# Designing a nanobody against neogenin

The target was a fibronectin type-III domain of mouse neogenin: PPKDVTVVSKEGKPRTIIVNWQPPSEANGKITGYIIYYSTDVNAEIHDWVIEPVVGNRLTHQIQELTLDTPYYFKIQARNSKGMGPMSEAVQFRTPKA

The starting nanobody, numbered sequentially along its chain, was: QVQLVESGGGLVQAGGSLRLSCAASGSISNVRMMGWYRQAPGKERELVAAIFSTGIILYADSVKGRFTISRDNAKNTVYLQMNSLKPEDTAVYYCNFQLDRYEGGSRYTEKYWGKGTPVTVSS

Folding the sequences together gives this model.
Amino acid sequence: PPKDVTVVSKEGKPRTIIVNWQPPSEANGKITGYIIYYSTDVNAEIHDWVIEPVVGNRLTHQIQELTLDTPYYFKIQARNSKGMGPMSEAVQFRTPKA
Amino acid sequence: QVQLVESGGGLVQAGGSLRLSCAASGSISNVRMMGWYRQAPGKERELVAAIFSTGIILYADSVKGRFTISRDNAKNTVYLQMNSLKPEDTAVYYCNFQLDRYEGGSRYTEKYWGKGTPVTVSS
């Protein structure tokens, strides 16, 4: 799975978060992109999470217009020529208050 | 509210083809994603294909090259062309739309599901 997943608020934009990560330790084939999943309910089935595809070899992504003072959970998996890799463990981030 | 109606499922021989359709009605705006999931008995529901408002398309590894997702935005309809069907494609196929709603400066992503359309591929 992708490593070192971190989530921070964008300075001056409390409804915007920045997700950062590193490529997985073992990649079978060239990585073509990543898929970010997020939800306010960590116990929801993954098919009920919001899907946010990220193209290319980017290692950072912004998600905008979120609800303030709200816990969000994030998981990431890599896409490559052979398919989709394993999903990271969930990372919690609570957006700031207004 | 949004209602999704799937059609096109059924029984087909291995190697055959089916075309699934899913039409959305109701308060349709800001569609971020249209897609198809499937669930075989005793298994978890899994993504089959998705098409995003950005134009990005995702496929499950098991269907890549055999299935094609497409959409008609004017009709709020998503399609799945399933070719070269295999017995392991047998499942109930569910349509899924994700819509962005805006309230008080916040964006909420609402997720809607169809009732499912069974597909059986016999050997």

All structures and binding changes here came from computer predictions, not measurements.

1. Next to the starting design, the I57N and S106W variant was predicted to bind far worse. It had no reliable pose. Binder I57 had only grazed target R79, but S106 in CDR3 had hydrogen-bonded to target R15 and rested against T67. Tryptophan may have been too bulky there.

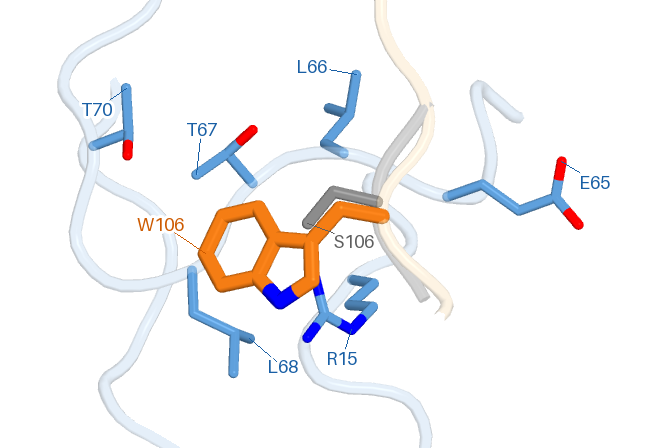
S106W overlaid on the earlier pose near target R15 and T67, with the old side chain gray, the new one orange and target residues blue. The close-ups each come from a single predicted structure, whose polar contacts are dashed; the description keeps to bonds found in a majority of the models.

2. With R32Y and G104D introduced, the predicted verdict was little change. In CDR1, tyrosine traded arginine's salt bridge to target E52 and bond to the I51 backbone for packing against E52 and P53. Binder D104 lost glycine's backbone bond to target R15. New contacts from binder Q98 to target V50 and I51 may have compensated.

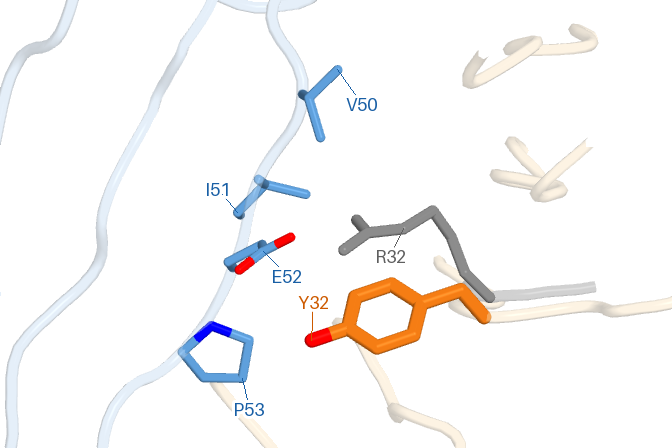
R32Y beside target I51, E52 and P53.

3. Once Y59V and R107G were made, binding was expected to decrease. Binder Y59 had merely brushed target M84, whereas R107 had hydrogen-bonded to target Y38 and the Q64 and E65 backbones, and lain against E65. Glycine kept only glancing contact, and binder G104 lost its bond to target R15, suggesting a loosened CDR3.

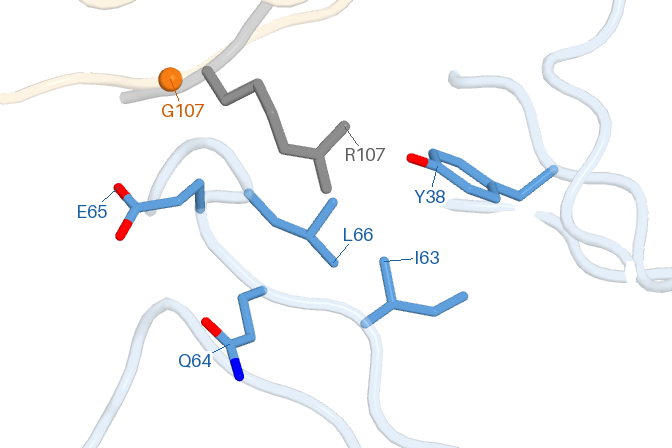
R107G near target Y38, Q64 and E65.

4. The short version for F52W, I56Q, G104Q and T109Y: worse predicted binding. Binder W52 still covered target I51 and P53, and Y109 added contacts with target Y38 and E52. However, binder Q56 lost target V55, Q104 lost target R15, and R107 lost its bond to target Y38. These losses may have outweighed the gains.

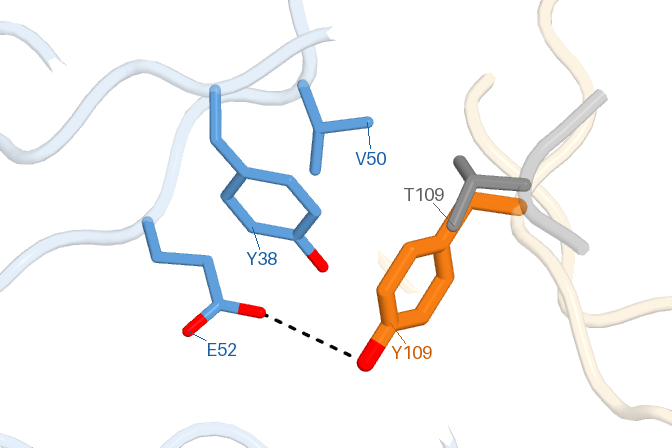
T109Y beside target Y38, V50 and E52.

5. Against the running best, the R32Y, Q98V, R107I and T109W variant was predicted to bind much more weakly. No dependable pose emerged. Valine and isoleucine could not reproduce the side-chain hydrogen bonds of binder Q98 and R107, and tryptophan may have crowded target V50, where threonine had fitted.

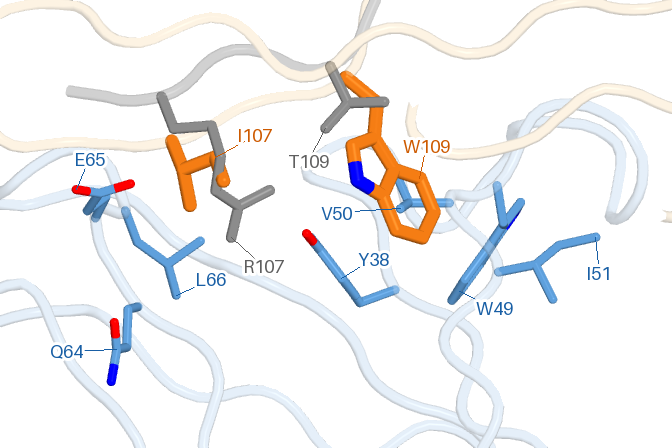
R107I and T109W overlaid on the earlier pose near target Y38, V50 and E65.

6. For R32Q and F52Y, the computed verdict was impairment. Neutral glutamine gave up the salt bridge to target E52 and the bond to I51, while binder G104 lost target R15. In CDR2, Y52 packed against target I51 and P53 as phenylalanine had. Neither substitution could be blamed alone.

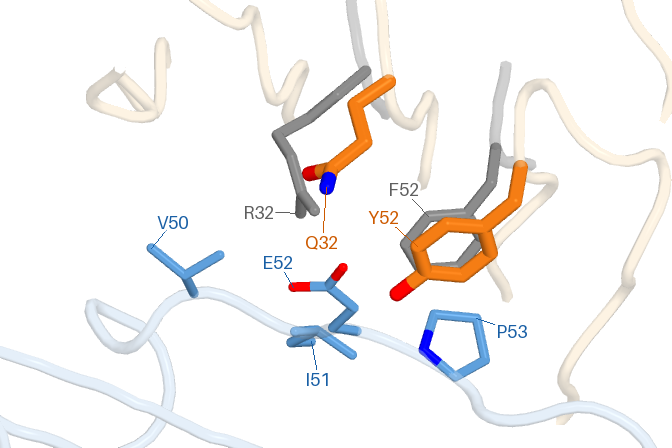
F52Y and R32Q beside target I51, E52 and P53.

7. With I56V and Y108L in place, binding was expected to increase. The smaller binder V56 retained the nonpolar contact with target P53 and V55, and L108 skimmed target T67 as tyrosine had. Binder K111 stopped packing against target D48. The contacts did not explain the gain, but this became the running best.

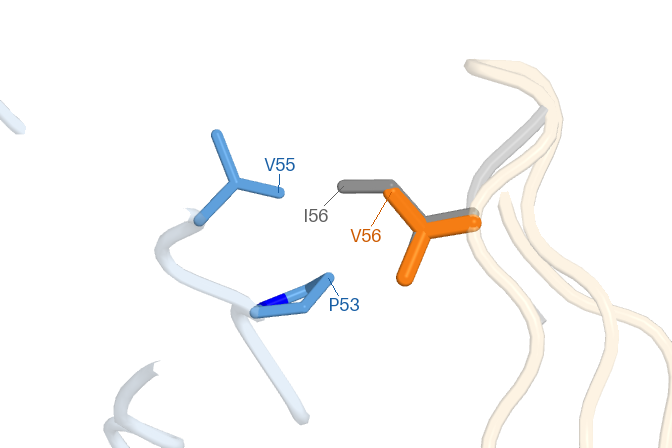
I56V against target P53 and V55.

8. In brief, R32A, M33I, S106F and T109N meant far worse predicted binding. The model found no convincing pose. Alanine removed the charge facing target E52, and asparagine put a more polar group by target V50. Phenylalanine, like tryptophan earlier, replaced binder S106's hydroxyl with a large ring near target R15.

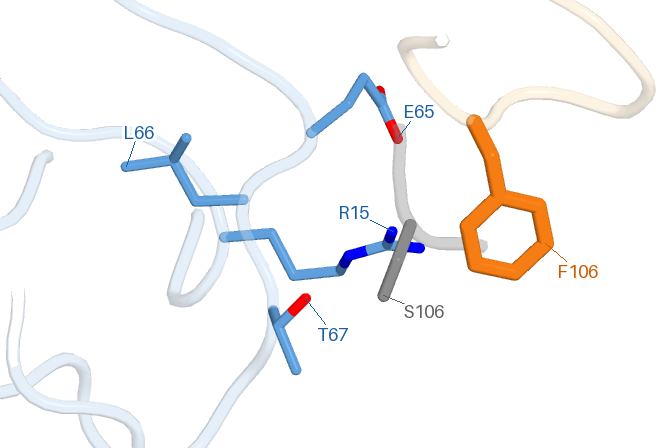
S106F near target R15 and T67.

9. Next to the running best, the F52Y and Q98I variant was modelled as far worse. It lacked a trustworthy pose. Binder Y52 had still packed against the target in candidate 6, so suspicion fell on isoleucine, which could not make Q98's hydrogen bond to the target backbone, though this remained an inference.

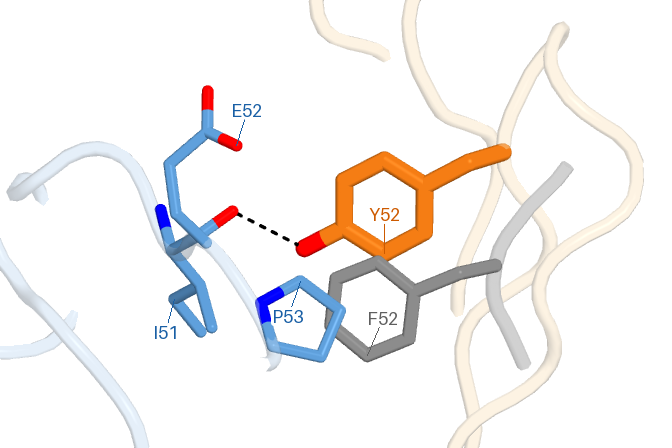
F52Y near target I51 and P53.

10. When L58I and Y102R were introduced, the predicted verdict was no real change. Binder I58 preserved leucine's packing against target I35 and R79. Binder R102 formed a salt bridge with target E65, which tyrosine had only grazed, but R107 lost its own bridge to E65. One charge pair seemed to replace another.

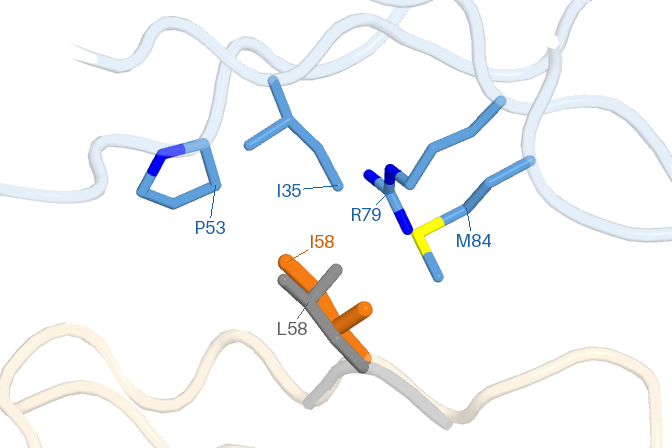
L58I against target I35 and R79.

11. Given R32N and E110D, binding was expected to rise. Neither new side chain held the target steadily, and the salt bridge to target E52 disappeared. Binder M33 now packed against target I51, while Q98 shifted from target W49 to V50 and I51. That rearrangement may have helped, although similar Q98 contacts had appeared before without benefit. Both substitutions were carried forward.

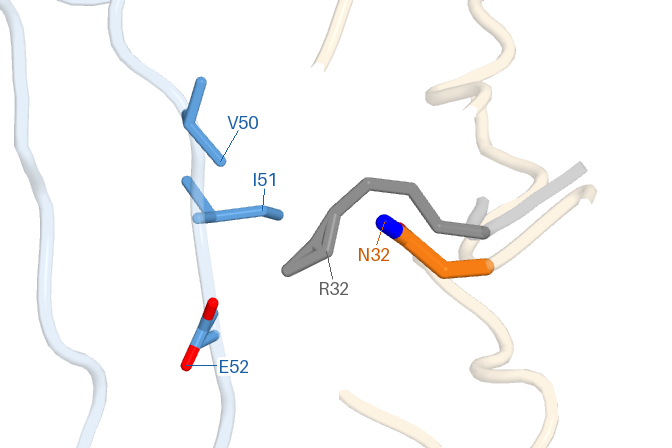
R32N near target I51 and E52.

12. The short version for N32Y and T109V: binding was predicted to be weaker. Binder Y32 gained a hydrogen bond to the target I51 backbone, and V109 kept threonine's contact with target V50. Despite gains elsewhere, binder M33 and Q98 lost their hold on this strand, perhaps displaced by the tyrosine.

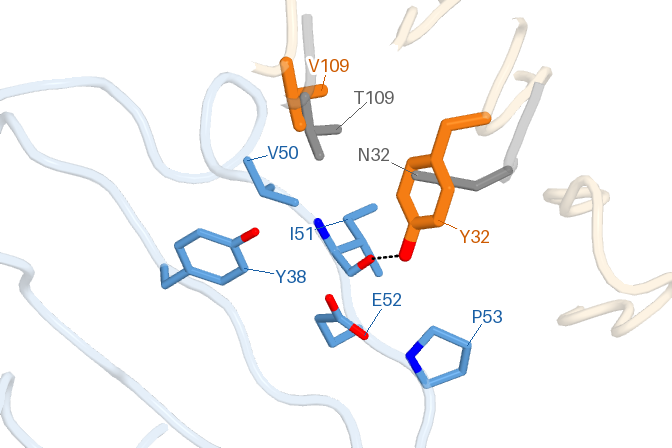
N32Y and T109V beside target V50 and I51.

13. Compared with the running best, the A50M, F52N, V56L and K111R variant was predicted to bind far worse. Binder M50 reached target I51 and P53, and R111 added a bond to the target H47 backbone. But binder N52 largely abandoned the I51 and P53 patch, and L56 lost target V55. Methionine may have been a poor stand-in for the aromatic ring.

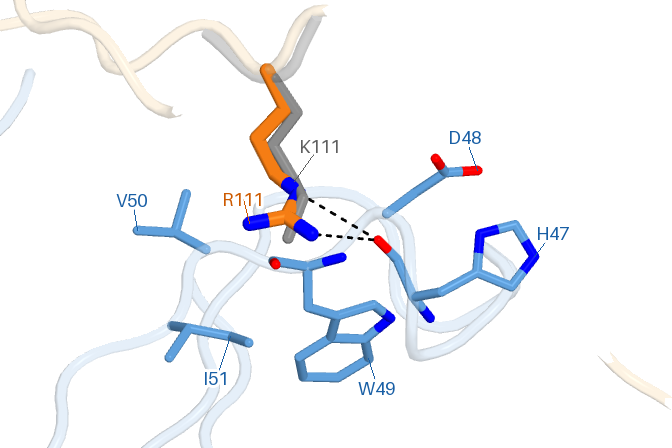
K111R beside target H47, D48 and W49.

14. For N32Y, Q98D, D100I and T109V, the computed verdict was improvement. Binder Y32 hydrogen-bonded to both target E52 and the I51 backbone, and V109 sat against target V50. Only Q98D and D100I separated this from candidate 12, so that pair made the difference, though neither new residue held the target steadily. Perhaps they reshaped CDR3 to accommodate the tyrosine. This became the running best.

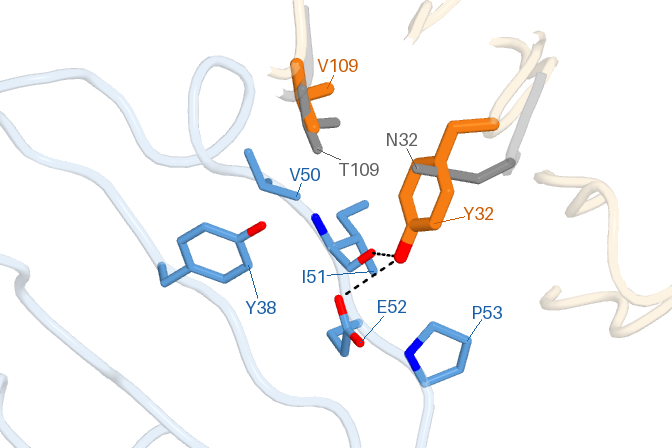
N32Y and T109V near target V50, I51 and E52.

15. Once Y32F, L58I, R107H and L108S were made, binding was expected to fall sharply. No reliable pose was found. Phenylalanine lacked the hydroxyl that binder Y32 offered to the target strand, and histidine was shorter than R107, which had lain along target E65. L58I had been tolerated in candidate 10, making it a less likely cause.

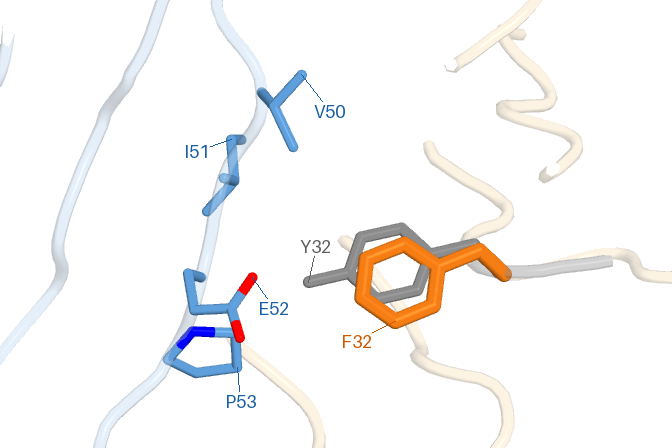
Y32F overlaid on the earlier pose near target I51 and E52.

16. Put briefly, Y32T, F52A, L58P and R107H meant much worse modelled binding. Again the pose was uncertain. Threonine and alanine removed the binder's rings facing target I51, E52 and P53. Proline may have distorted CDR2 beside target I35, and binder R107 was replaced too, leaving several plausible causes.

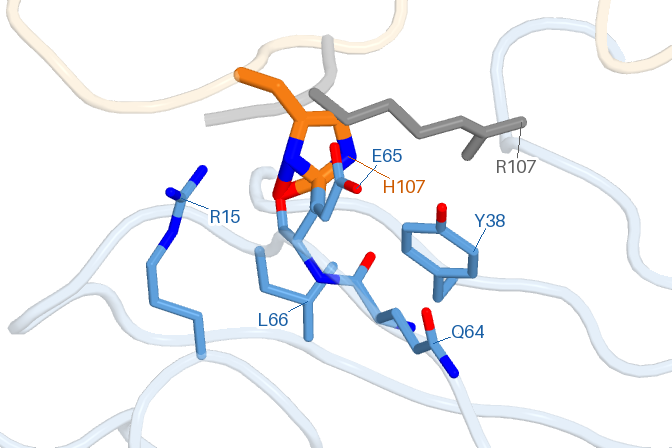
R107H near target Y38, Q64 and E65.

17. Next to the running best, the I57R and G105D variant was predicted to bind about equally well. Binder R57 only brushed target R79, as isoleucine had. Binder D105 swapped glycine's backbone bond to target R15 for packing, with no salt bridge despite the opposite charges. New contacts between binder Y102 and target E65 brought no net gain.

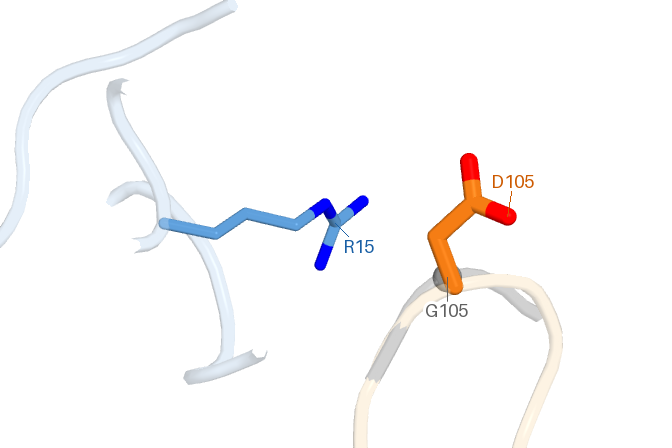
G105D beside target R15.

18. With L108P and K111R introduced, the predicted verdict was severe impairment. Binder R111 kept lysine's contact with target D48 and added bonds to the H47 and W49 backbones. Yet binder S106 lost its grip on target R15 and T67. The nearby proline may have bent CDR3 away, although neither substitution was tested alone.

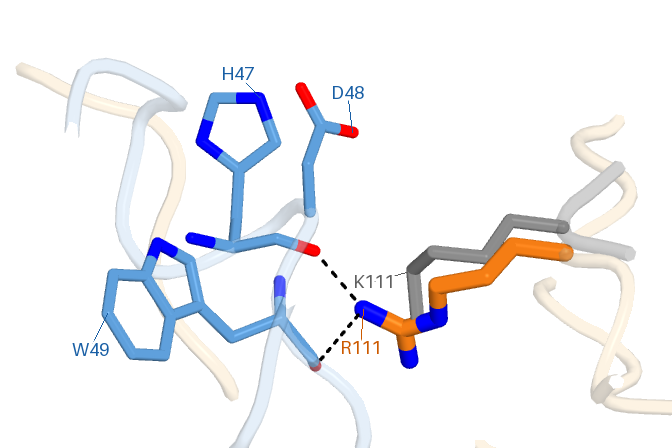
K111R near target H47, D48 and W49.

19. After I28V and V31I, binding was expected to stay roughly level. Neither CDR1 position had steady target contact before or after, which probably explained why these conservative swaps mattered so little.

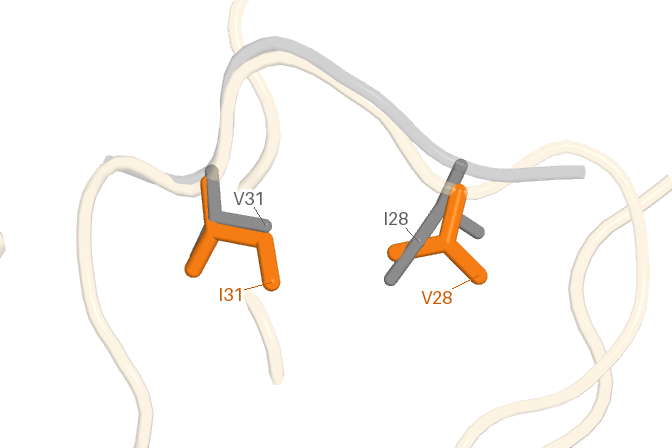
I28V and V31I, with no target residue close enough to be drawn.

Candidate 14 was the overall best, with a confidently modelled interface and far better predicted binding than the start. It carried R32Y, I56V, Q98D, D100I, Y108L, T109V and E110D.

Its sequence was: QVQLVESGGGLVQAGGSLRLSCAASGSISNVYMMGWYRQAPGKERELVAAIFSTGVILYADSVKGRFTISRDNAKNTVYLQMNSLKPEDTAVYYCNFDLIRYEGGSRLVDKYWGKGTPVTVSS

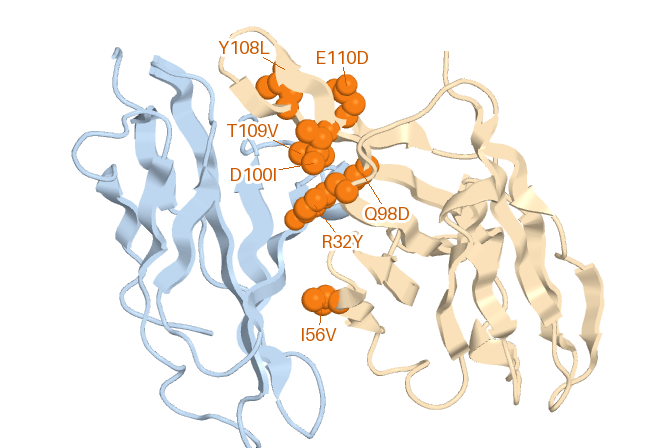
The final complex, with the target pale blue, the binder pale orange and side chains that differ from the start as orange spheres.

Along the target's V50 to P53 strand, the predictions favored nonpolar cover from binder F52, V56 and V109. Binder Y32 supplied hydrogen bonds there, but came out ahead only alongside D98 and I100. Nearby, leucine or isoleucine at binder position 58 suited target I35 and R79.

At the target's loops, the predictions favored a small hydroxyl-bearing residue at binder position 106, facing target R15 and T67, and arginine at 107, along target E65. The framework contributed too, though these positions were never varied: binder Y37, R45 and W113 packed against target H47, and D61 met target G83 and M84.

The changes to avoid, on these predictions, were large rings at binder positions 106 or 109, replacement of F52 or R107, branched nonpolar residues at 98, proline at 58 or 108, and K111R beside target D48. Each appeared only in combination with other substitutions, so these were warnings rather than proven causes. Extra contacts alone did not reliably improve predicted binding.